The binder covers a stretch of loops and short helices on 3-oxoacyl-[acyl-carrier-protein] reductase, an enzyme of fatty acid synthesis. This surface mixes exposed backbone, hydrophobic patches and charged side chains.

Target sequence: MSATQTTPSTPQRLAGRTAIVTGGSRGIGAAVAHRLATDGARVAVVYRSNAAEADAVVNRIRSTGAQAIAVQADVGDAVSVDAMVSTVREAFGAIDILVNNAGILENQPVGSIDLASFDAQFRTNAFSTILVTQAVLPHVPARGGHIVNVSSSLVYRPRAGLAVYAASKAAVGALTHAFAVELGPRNITVNAVAPALTRTDMTAPIPDEVKAHMRESTPMGRLAEPDDIADAIAFLASDDARWITGRTLMTDGGFI

Starting design, an 82-residue minibinder with three helices: GEAAERRLYDLIDQIMFLVSNFANSDKADPAKFKADLQSLLDQLPAWFAAHGKEIDNDPSGLVPDVIERFMAFIRNFLREVK

Backbone model:
Amino acid sequence: MSATQTTPSTPQRLAGRTAIVTGGSRGIGAAVAHRLATDGARVAVVYRSNAAEADAVVNRIRSTGAQAIAVQADVGDAVSVDAMVSTVREAFGAIDILVNNAGILENQPVGSIDLASFDAQFRTNAFSTILVTQAVLPHVPARGGHIVNVSSSLVYRPRAGLAVYAASKAAVGALTHAFAVELGPRNITVNAVAPALTRTDMTAPIPDEVKAHMRESTPMGRLAEPDDIADAIAFLASDDARWITGRTLMTDGGFI
Amino acid sequence: GEAAERRLYDLIDQIMFLVSNFANSDKADPAKFKADLQSLLDQLPAWFAAHGKEIDNDPSGLVPDVIERFMAFIRNFLREVK
Repeated sequence: MSATQTTPSTPQRLAGRTAIVTGGSRGIGAAVAHRLATDGARVAVVYRSNAAEADAVVNRIRSTGAQAIAVQADVGDAVSVDAMVSTVREAFGAIDILVNNAGILENQPVGSIDLASFDAQFRTNAFSTILVTQAVLPHVPARGGHIVNVSSSLVYRPRAGLAVYAASKAAVGALTHAFAVELGPRNITVNAVAPALTRTDMTAPIPDEVKAHMRESTPMGRLAEPDDIADAIAFLASDDARWITGRTLMTDGGFI
Repeated sequence: GEAAERRLYDLIDQIMFLVSNFANSDKADPAKFKADLQSLLDQLPAWFAAHGKEIDNDPSGLVPDVIERFMAFIRNFLREVK
């Protein structure tokens, strides 16, 4: 193979593809946006409120020669989602990859669960998966595409106070399977990942003994980095995963 | 004993999931996050008042000193959230 090739690096398995990443301004979403761009995709980084963080993600991607835009949207609002999809269509054309990553977690012990927190979590975590998927579907090319949803290990190993969050993420799993059934004839895969606790810079300085406790509960002996999750998502978003659909991949280091 | 240790670790885990998700979320309500985190933090001293003697002799020294350092770190984090 000649060193004179001028194309982006081989393999560029997502070259010519367009991806939308919701919740793309930080954490797992930012790592996904970067990784999909590294694989050659044009990436729309969808964010709710922090334009500076979204712009930083876009600028990092652009500094490598890849294409990205930042697009503000409330993924729980149909009008906002439609406007976001229109913006991505105008910038990049057809939409090949959707990563539904936006989410929130609120603490509600049983006996104290209220409607406002229930609605916020179900709207952001579950209903948004419906809204964004439906808005994207008319723009997926005839060759098909890939949808990857972010669920949670808390569905399978729940914690006190997090029942509504876990239920909303279980709904994501059910939607993943049901949408895979409906969209298989269009050659569209629909899968989920279920991360456990993922390291952040905000939690990096915790006491070593707490870190040891968290490591001991995970067979791989460490917390996931955002990149560990992003790499799994990138695989599921690629044609290498073309025969995987309707599944939730436990990206938890063996936690559950 | 072991049941007391499990409750302690469950509280630590709840706090860690809450903080990690907030760090990963562009949409979480900061006021709700602070209230939730404070409520969980407040349970750790009450837990120790109720159960501290059961685990006071842990050879690792893990529980009282570690938990106080963890709480101090989380309180600092709370002050920095906007």

The structures and binding effects described here may be plausible, but all are computed and none is measured. Each round changes the best design so far and is compared with it. Residues belong to the binder unless marked as the target's.

## Round 1

Is the variant with N21F and R69L an improvement on the starting design? No, it is a predicted step backward.

In helix 1, N21 hydrogen-bonds to the backbone of target L105. Phenylalanine adds packing against target G103 and Y165 but cannot make that bond. In helix 3, R69L removes a salt bridge to target E209. Either polar loss could be responsible, and neither mutation is kept.

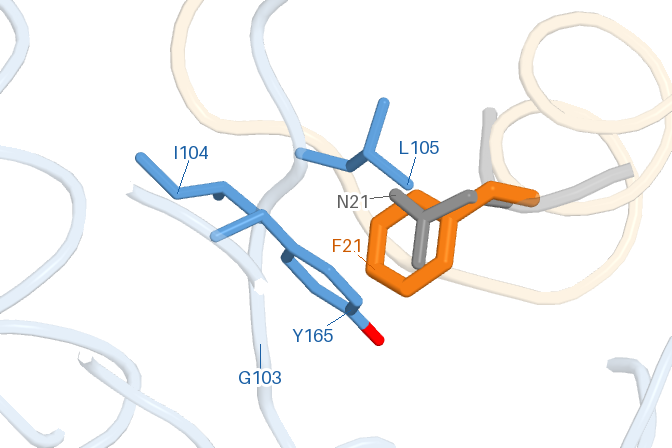
N21F beside target G103, I104, L105 and Y165, with the old side chain gray, the new one orange and target residues blue. Only one of the repeated predictions is pictured each time, with dashes for its possible hydrogen bonds; the text counts only contacts that most of the models share.

## Round 2

Are M16W, N21M and D26Y together a gain, a loss or a wash? A large predicted loss, so they are dropped.

M16 in helix 1 nestles among target L197, T203, I206 and M214, while loop residue D26 hydrogen-bonds to the target backbone from R48 to N50. The variant cannot be placed reliably. Crowding by the larger rings, or missing hydrogen bonds at 21 and 26, may be why.

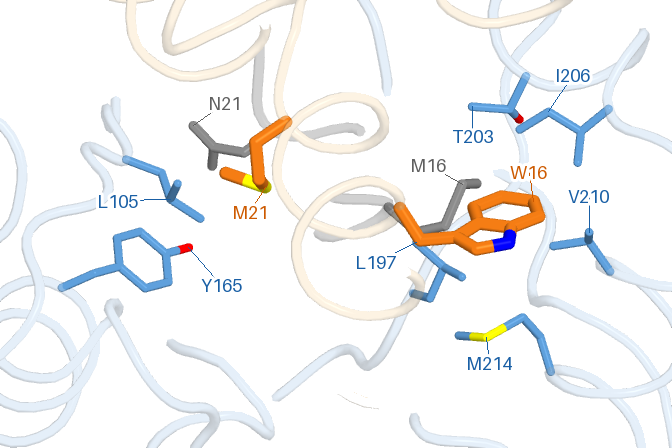
M16W and N21M with target L105, Y165, L197, I206 and M214.

## Round 3

Should L62I be a priority for making? There is no particular reason, as predicted binding is about unchanged.

This loop leucine rests against target E209. Isoleucine, similarly sized and hydrophobic, keeps that contact and also reaches target H213, to no evident benefit. L62 stays.

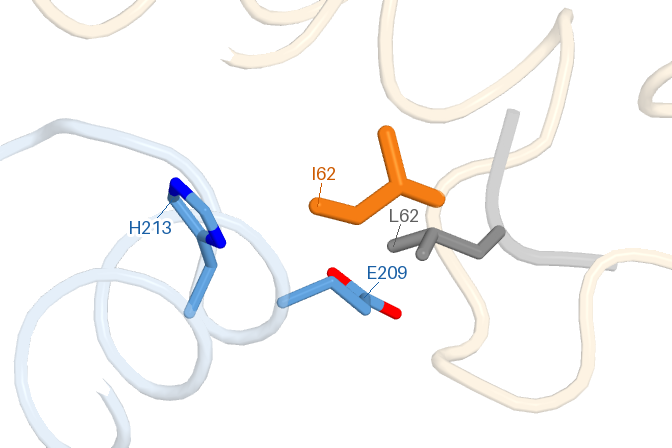
L62I beside target E209 and H213.

## Round 4

Do D13W, D26L and F70V help or hurt? They hurt predicted binding badly and are set aside.

No dependable bound structure emerges. The mutations remove the charge that pairs D13 in helix 1 with target R159, the hydrogen-bonding group of D26, and the F70 ring in helix 3 that covers target P207 and V210. Their shares cannot be separated.

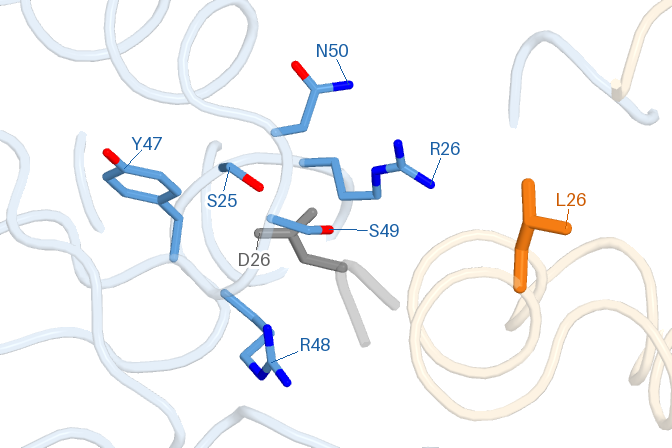
D26L, overlaid on the earlier pose, near target R48, S49 and N50.

## Round 5

Does S25W improve on the best design so far? No, modelled binding weakens.

S25, in the loop after helix 1, hydrogen-bonds to the backbone of target G103 and, through its own backbone, to target R26. Tryptophan loses both bonds and only grazes target G103 and I104, suggesting that a bulky ring fits poorly here. Serine stays.

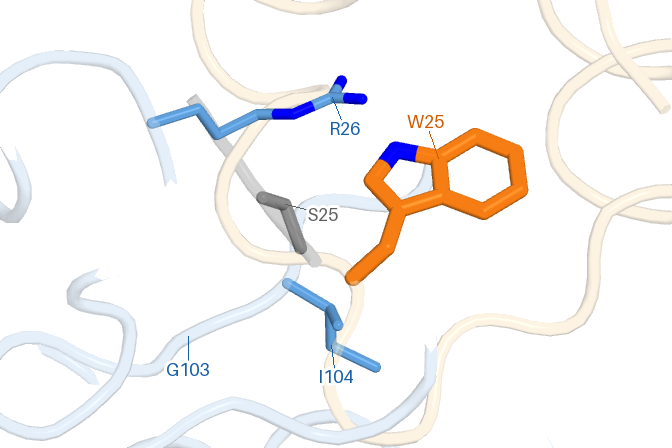
S25W beside target R26, G103 and I104.

## Round 6

Is F17L a gain, a loss or a wash? A predicted wash, so F17 remains.

From helix 1, both side chains lie against target L154, R159 and L197. A hydrophobic group seems to serve here without being aromatic.

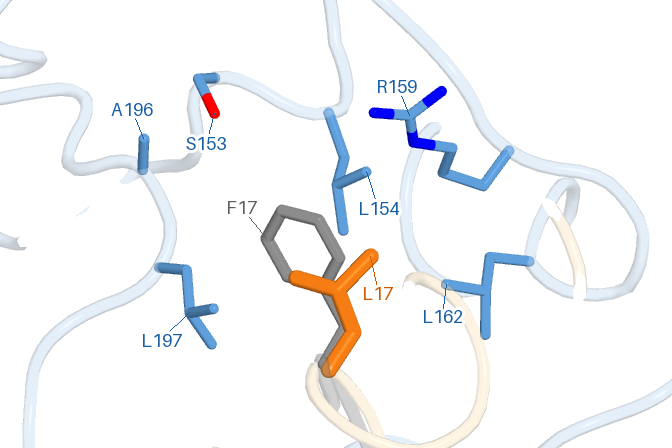
F17L among target L154, R159 and L197.

## Round 7

Does N24Q deserve priority? Yes, predicted binding rises.

At the end of helix 1, N24 hydrogen-bonds to the backbone of target I28. Glutamine keeps the bond and also packs against target G27, I28 and T200. Its extra methylene probably fills the site better while preserving the amide. N24Q is carried forward.

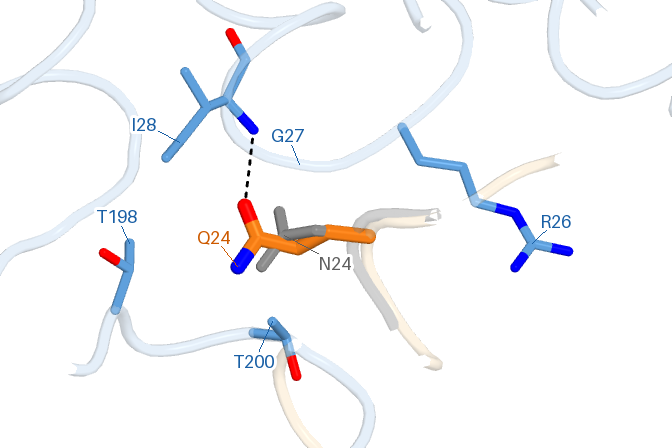
N24Q beside target G27, I28 and T200.

## Round 8

Do S25T and R69N help or hurt? They hurt computed binding and are dropped.

Threonine preserves the hydrogen bonds of S25. Asparagine at 69 touches target P207 but trades the salt bridge with target E209 for a hydrogen bond. The lost charge pairing is a plausible cause, though the added methyl at 25 cannot be excluded.

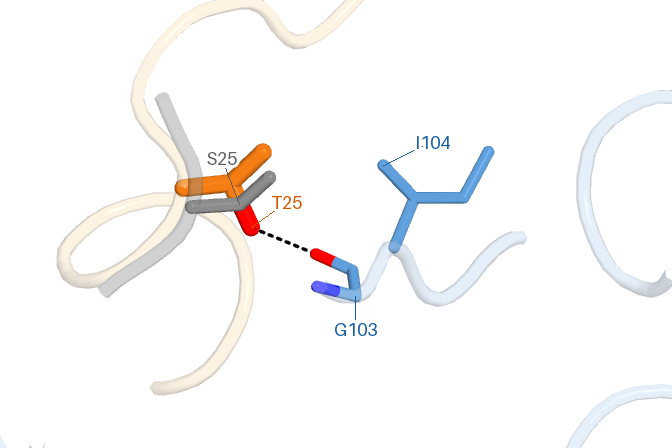
S25T beside target G103 and I104.

## Round 9

Is the variant with S20I, S25I and D26Y an improvement? No, it is predicted to be far worse and is discarded.

S20 in helix 1 hydrogen-bonds to the backbone of target T198, and S25 and D26 also grip target backbone. Bulkier replacements probably spoil these close polar contacts, but the variant's position on the target is too uncertain to tell.

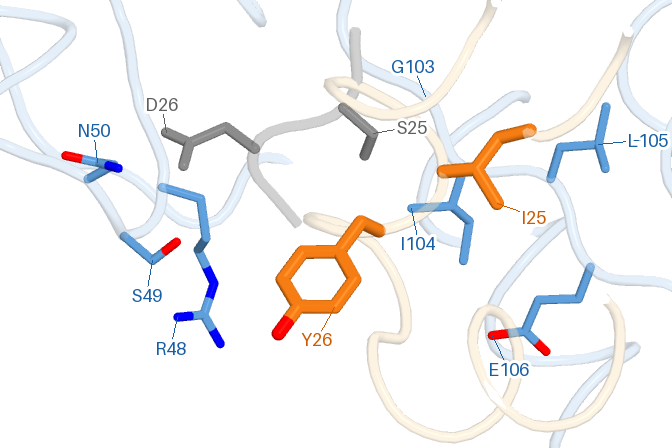
D26Y and S25I, overlaid on the earlier pose, near target R48, S49, N50 and G103.

## Round 10

Do F17Q, F22G and D29H make a gain, a loss or a wash? A large modelled loss, and none is kept.

Glutamine puts a polar group where F17 meets target L154 and L197. Glycine may loosen helix 1 where the backbone of F22 bonds to target R26. Loop residue D29 has no lasting target contact. Without a trustworthy structure for the variant, these explanations remain guesses.

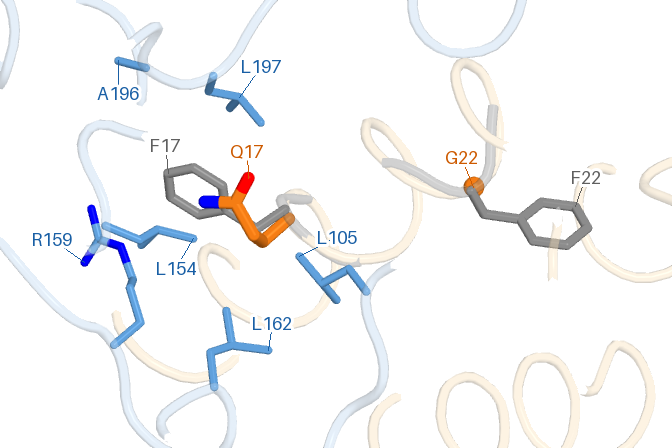
F17Q and F22G with target L105, L154, R159 and L197.

## Round 11

Should K27E be prioritized? Yes, binding is expected to rise.

Loop residue K27 forms a salt bridge with target D74 but sits close to the positive target R48. Glutamate gives up that bridge and a hydrogen bond to target T124, and lies against target R48, A102 and T124. Relief of charge repulsion probably outweighs the losses. K27E joins N24Q.

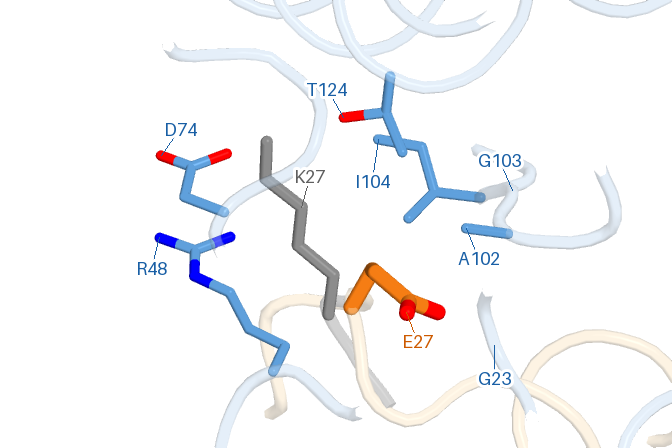
K27E among target R48, D74, A102 and T124.

## Round 12

Do Y9H and F77V help or hurt? They help predicted binding, and both are kept.

Each smaller residue retains its partner: target H213 for position 9 in helix 1, and target M202 for position 77 in helix 3. V19 and F22 now also touch target M202, hinting at a closer fit, but the contacts do not reveal which mutation matters.

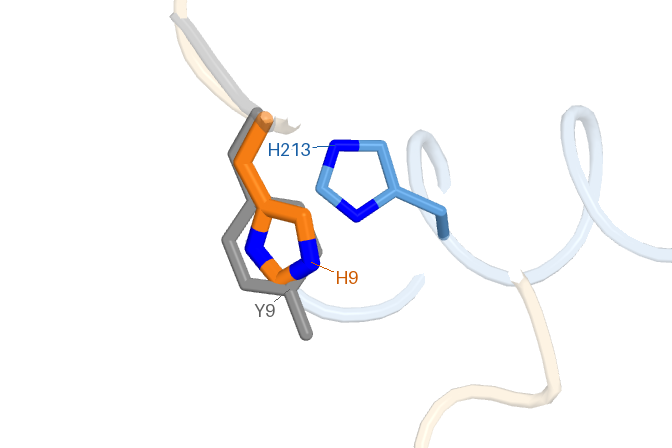
Y9H beside target H213.

## Round 13

Do A23W and Q24L improve on the best design so far? No, they are a predicted setback and are dropped.

Tryptophan at 23 in helix 1 meets target T200 and M202, as alanine does. Leucine at 24 still packs but cannot hydrogen-bond to the backbone of target I28. The missing amide may be the cost, although bulk at 23 could contribute.

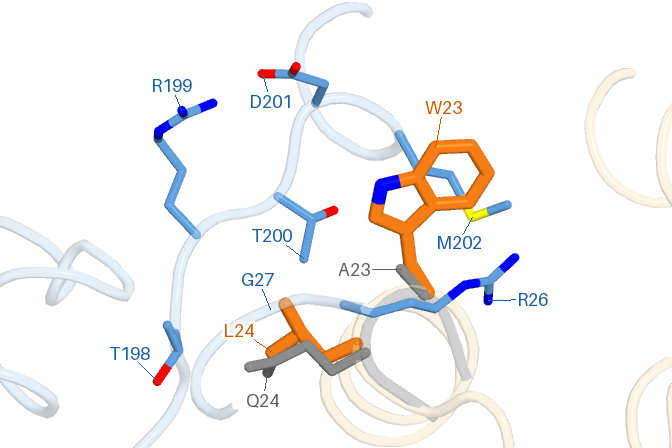
Q24L and A23W near target G27, T198, T200 and M202.

## Round 14

Are E5K, D56E and F73W a gain, a loss or a wash? A computed gain, and all three go forward.

In helix 3, tryptophan keeps the packing of F73 against target T203, P205 and I206 and adds a hydrogen bond to the backbone of target M202. Positions 5 and 56 make no consistent target contact before or after. F73W is therefore the likeliest contributor, though it is not tested alone.

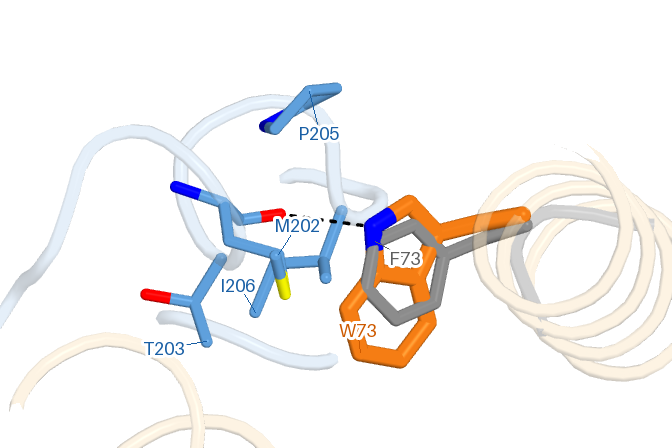
F73W beside target M202, T203, P205 and I206.

## Round 15

Is the variant with D26T and L62S worth prioritizing? No, predicted binding falls, so it is set aside.

Threonine retains some bonds to target R48 and S49 but loses the hold of D26 on target N50. Serine gives up the packing of L62 against target E209, V210 and H213. Either loss could explain the decline.

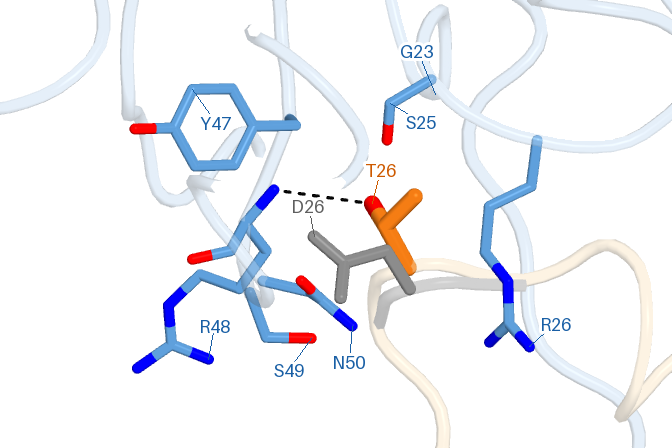
D26T among target R26, Y47, R48, S49 and N50.

## Round 16

Do L18F, E27D and F70N help or hurt? They hurt modelled binding and are not kept.

Phenylalanine at 18 in helix 1 extends its contact from target L105 to E106 and N107. The shorter aspartate at 27 no longer reaches target A102. Asparagine at 70 still meets target P207 and V210, but probably suits that nonpolar patch poorly. No single cause is isolated.

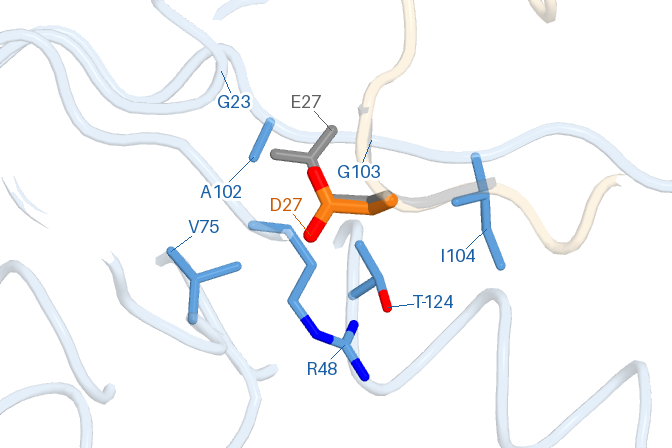
E27D near target R48, A102 and T124.

## Round 17

Is K32R an improvement? No, it is predicted to be on par, and K32 stays.

In helix 2, lysine leans on target E106. Arginine adds salt bridges to target E106 and D114 and a hydrogen bond to the backbone of target N107. Why these bring no benefit is unclear, though competition from water may offset them.

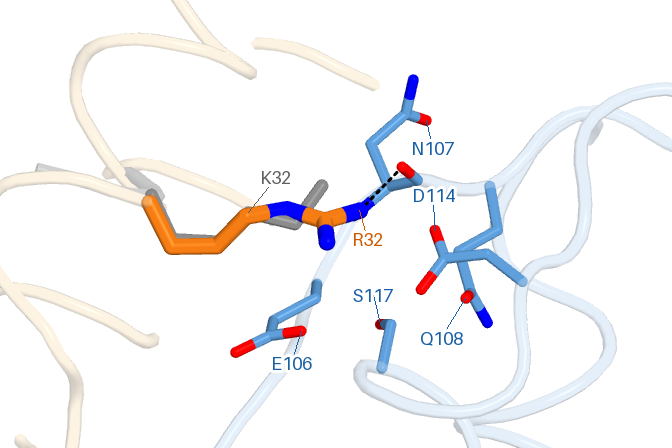
K32R beside target E106, N107 and D114.

## Round 18

Is F70R a gain, a loss or a wash? A large predicted loss, so F70 stays.

Arginine still touches target P207 and gains a salt bridge to target E209, but loses target V210. M16 and L62 also lose packing along that target helix. A new charge pair apparently cannot replace this hydrophobic contact.

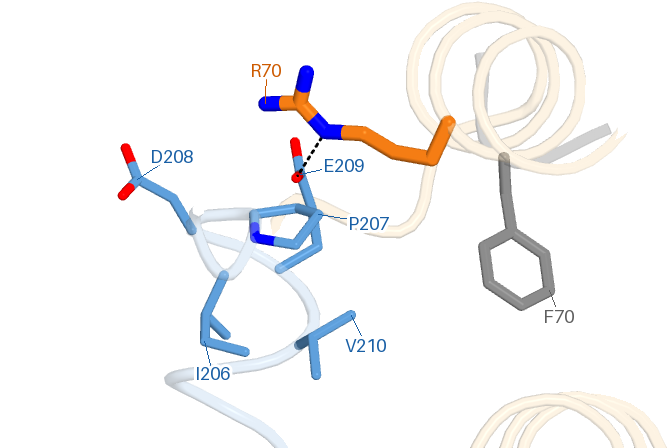
F70R beside target P207, E209 and V210.

## What the target favors

The best design overall carries E5K, Y9H, N24Q, K27E, D56E, F73W and F77V, and is predicted to bind far better than the start.

Final sequence: GEAAKRRLHDLIDQIMFLVSNFAQSDEADPAKFKADLQSLLDQLPAWFAAHGKEIENDPSGLVPDVIERFMAWIRNVLREVK

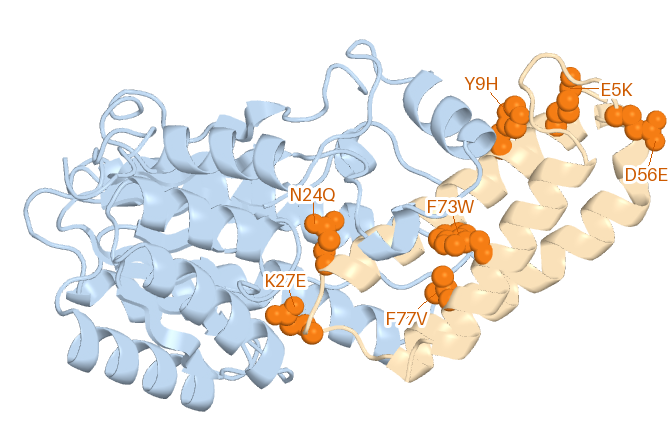
The whole final complex, with the target pale blue, the binder pale orange and side chains that differ from the start as orange spheres.

The predictions favor polar side chains where helix 1 and the following loop meet the target. The clearest evidence is for glutamine at 24, serine over tryptophan at 25, and glutamate over lysine at 27, beside target R48. Keeping S20, N21 and D26, and the salt bridges of D13 and R69, also looks favorable, though only combined mutations test them.

Elsewhere the predictions favor hydrophobic packing: phenylalanine at 70, phenylalanine or leucine at 17, leucine or isoleucine at 62, and probably methionine at 16. Tryptophan at 73, histidine at 9 and valine at 77 belong to favorable combinations. The modelled results argue against bulky residues at 25 and 26, against polar or charged residues at 70, and against assuming that an extra salt bridge means tighter binding.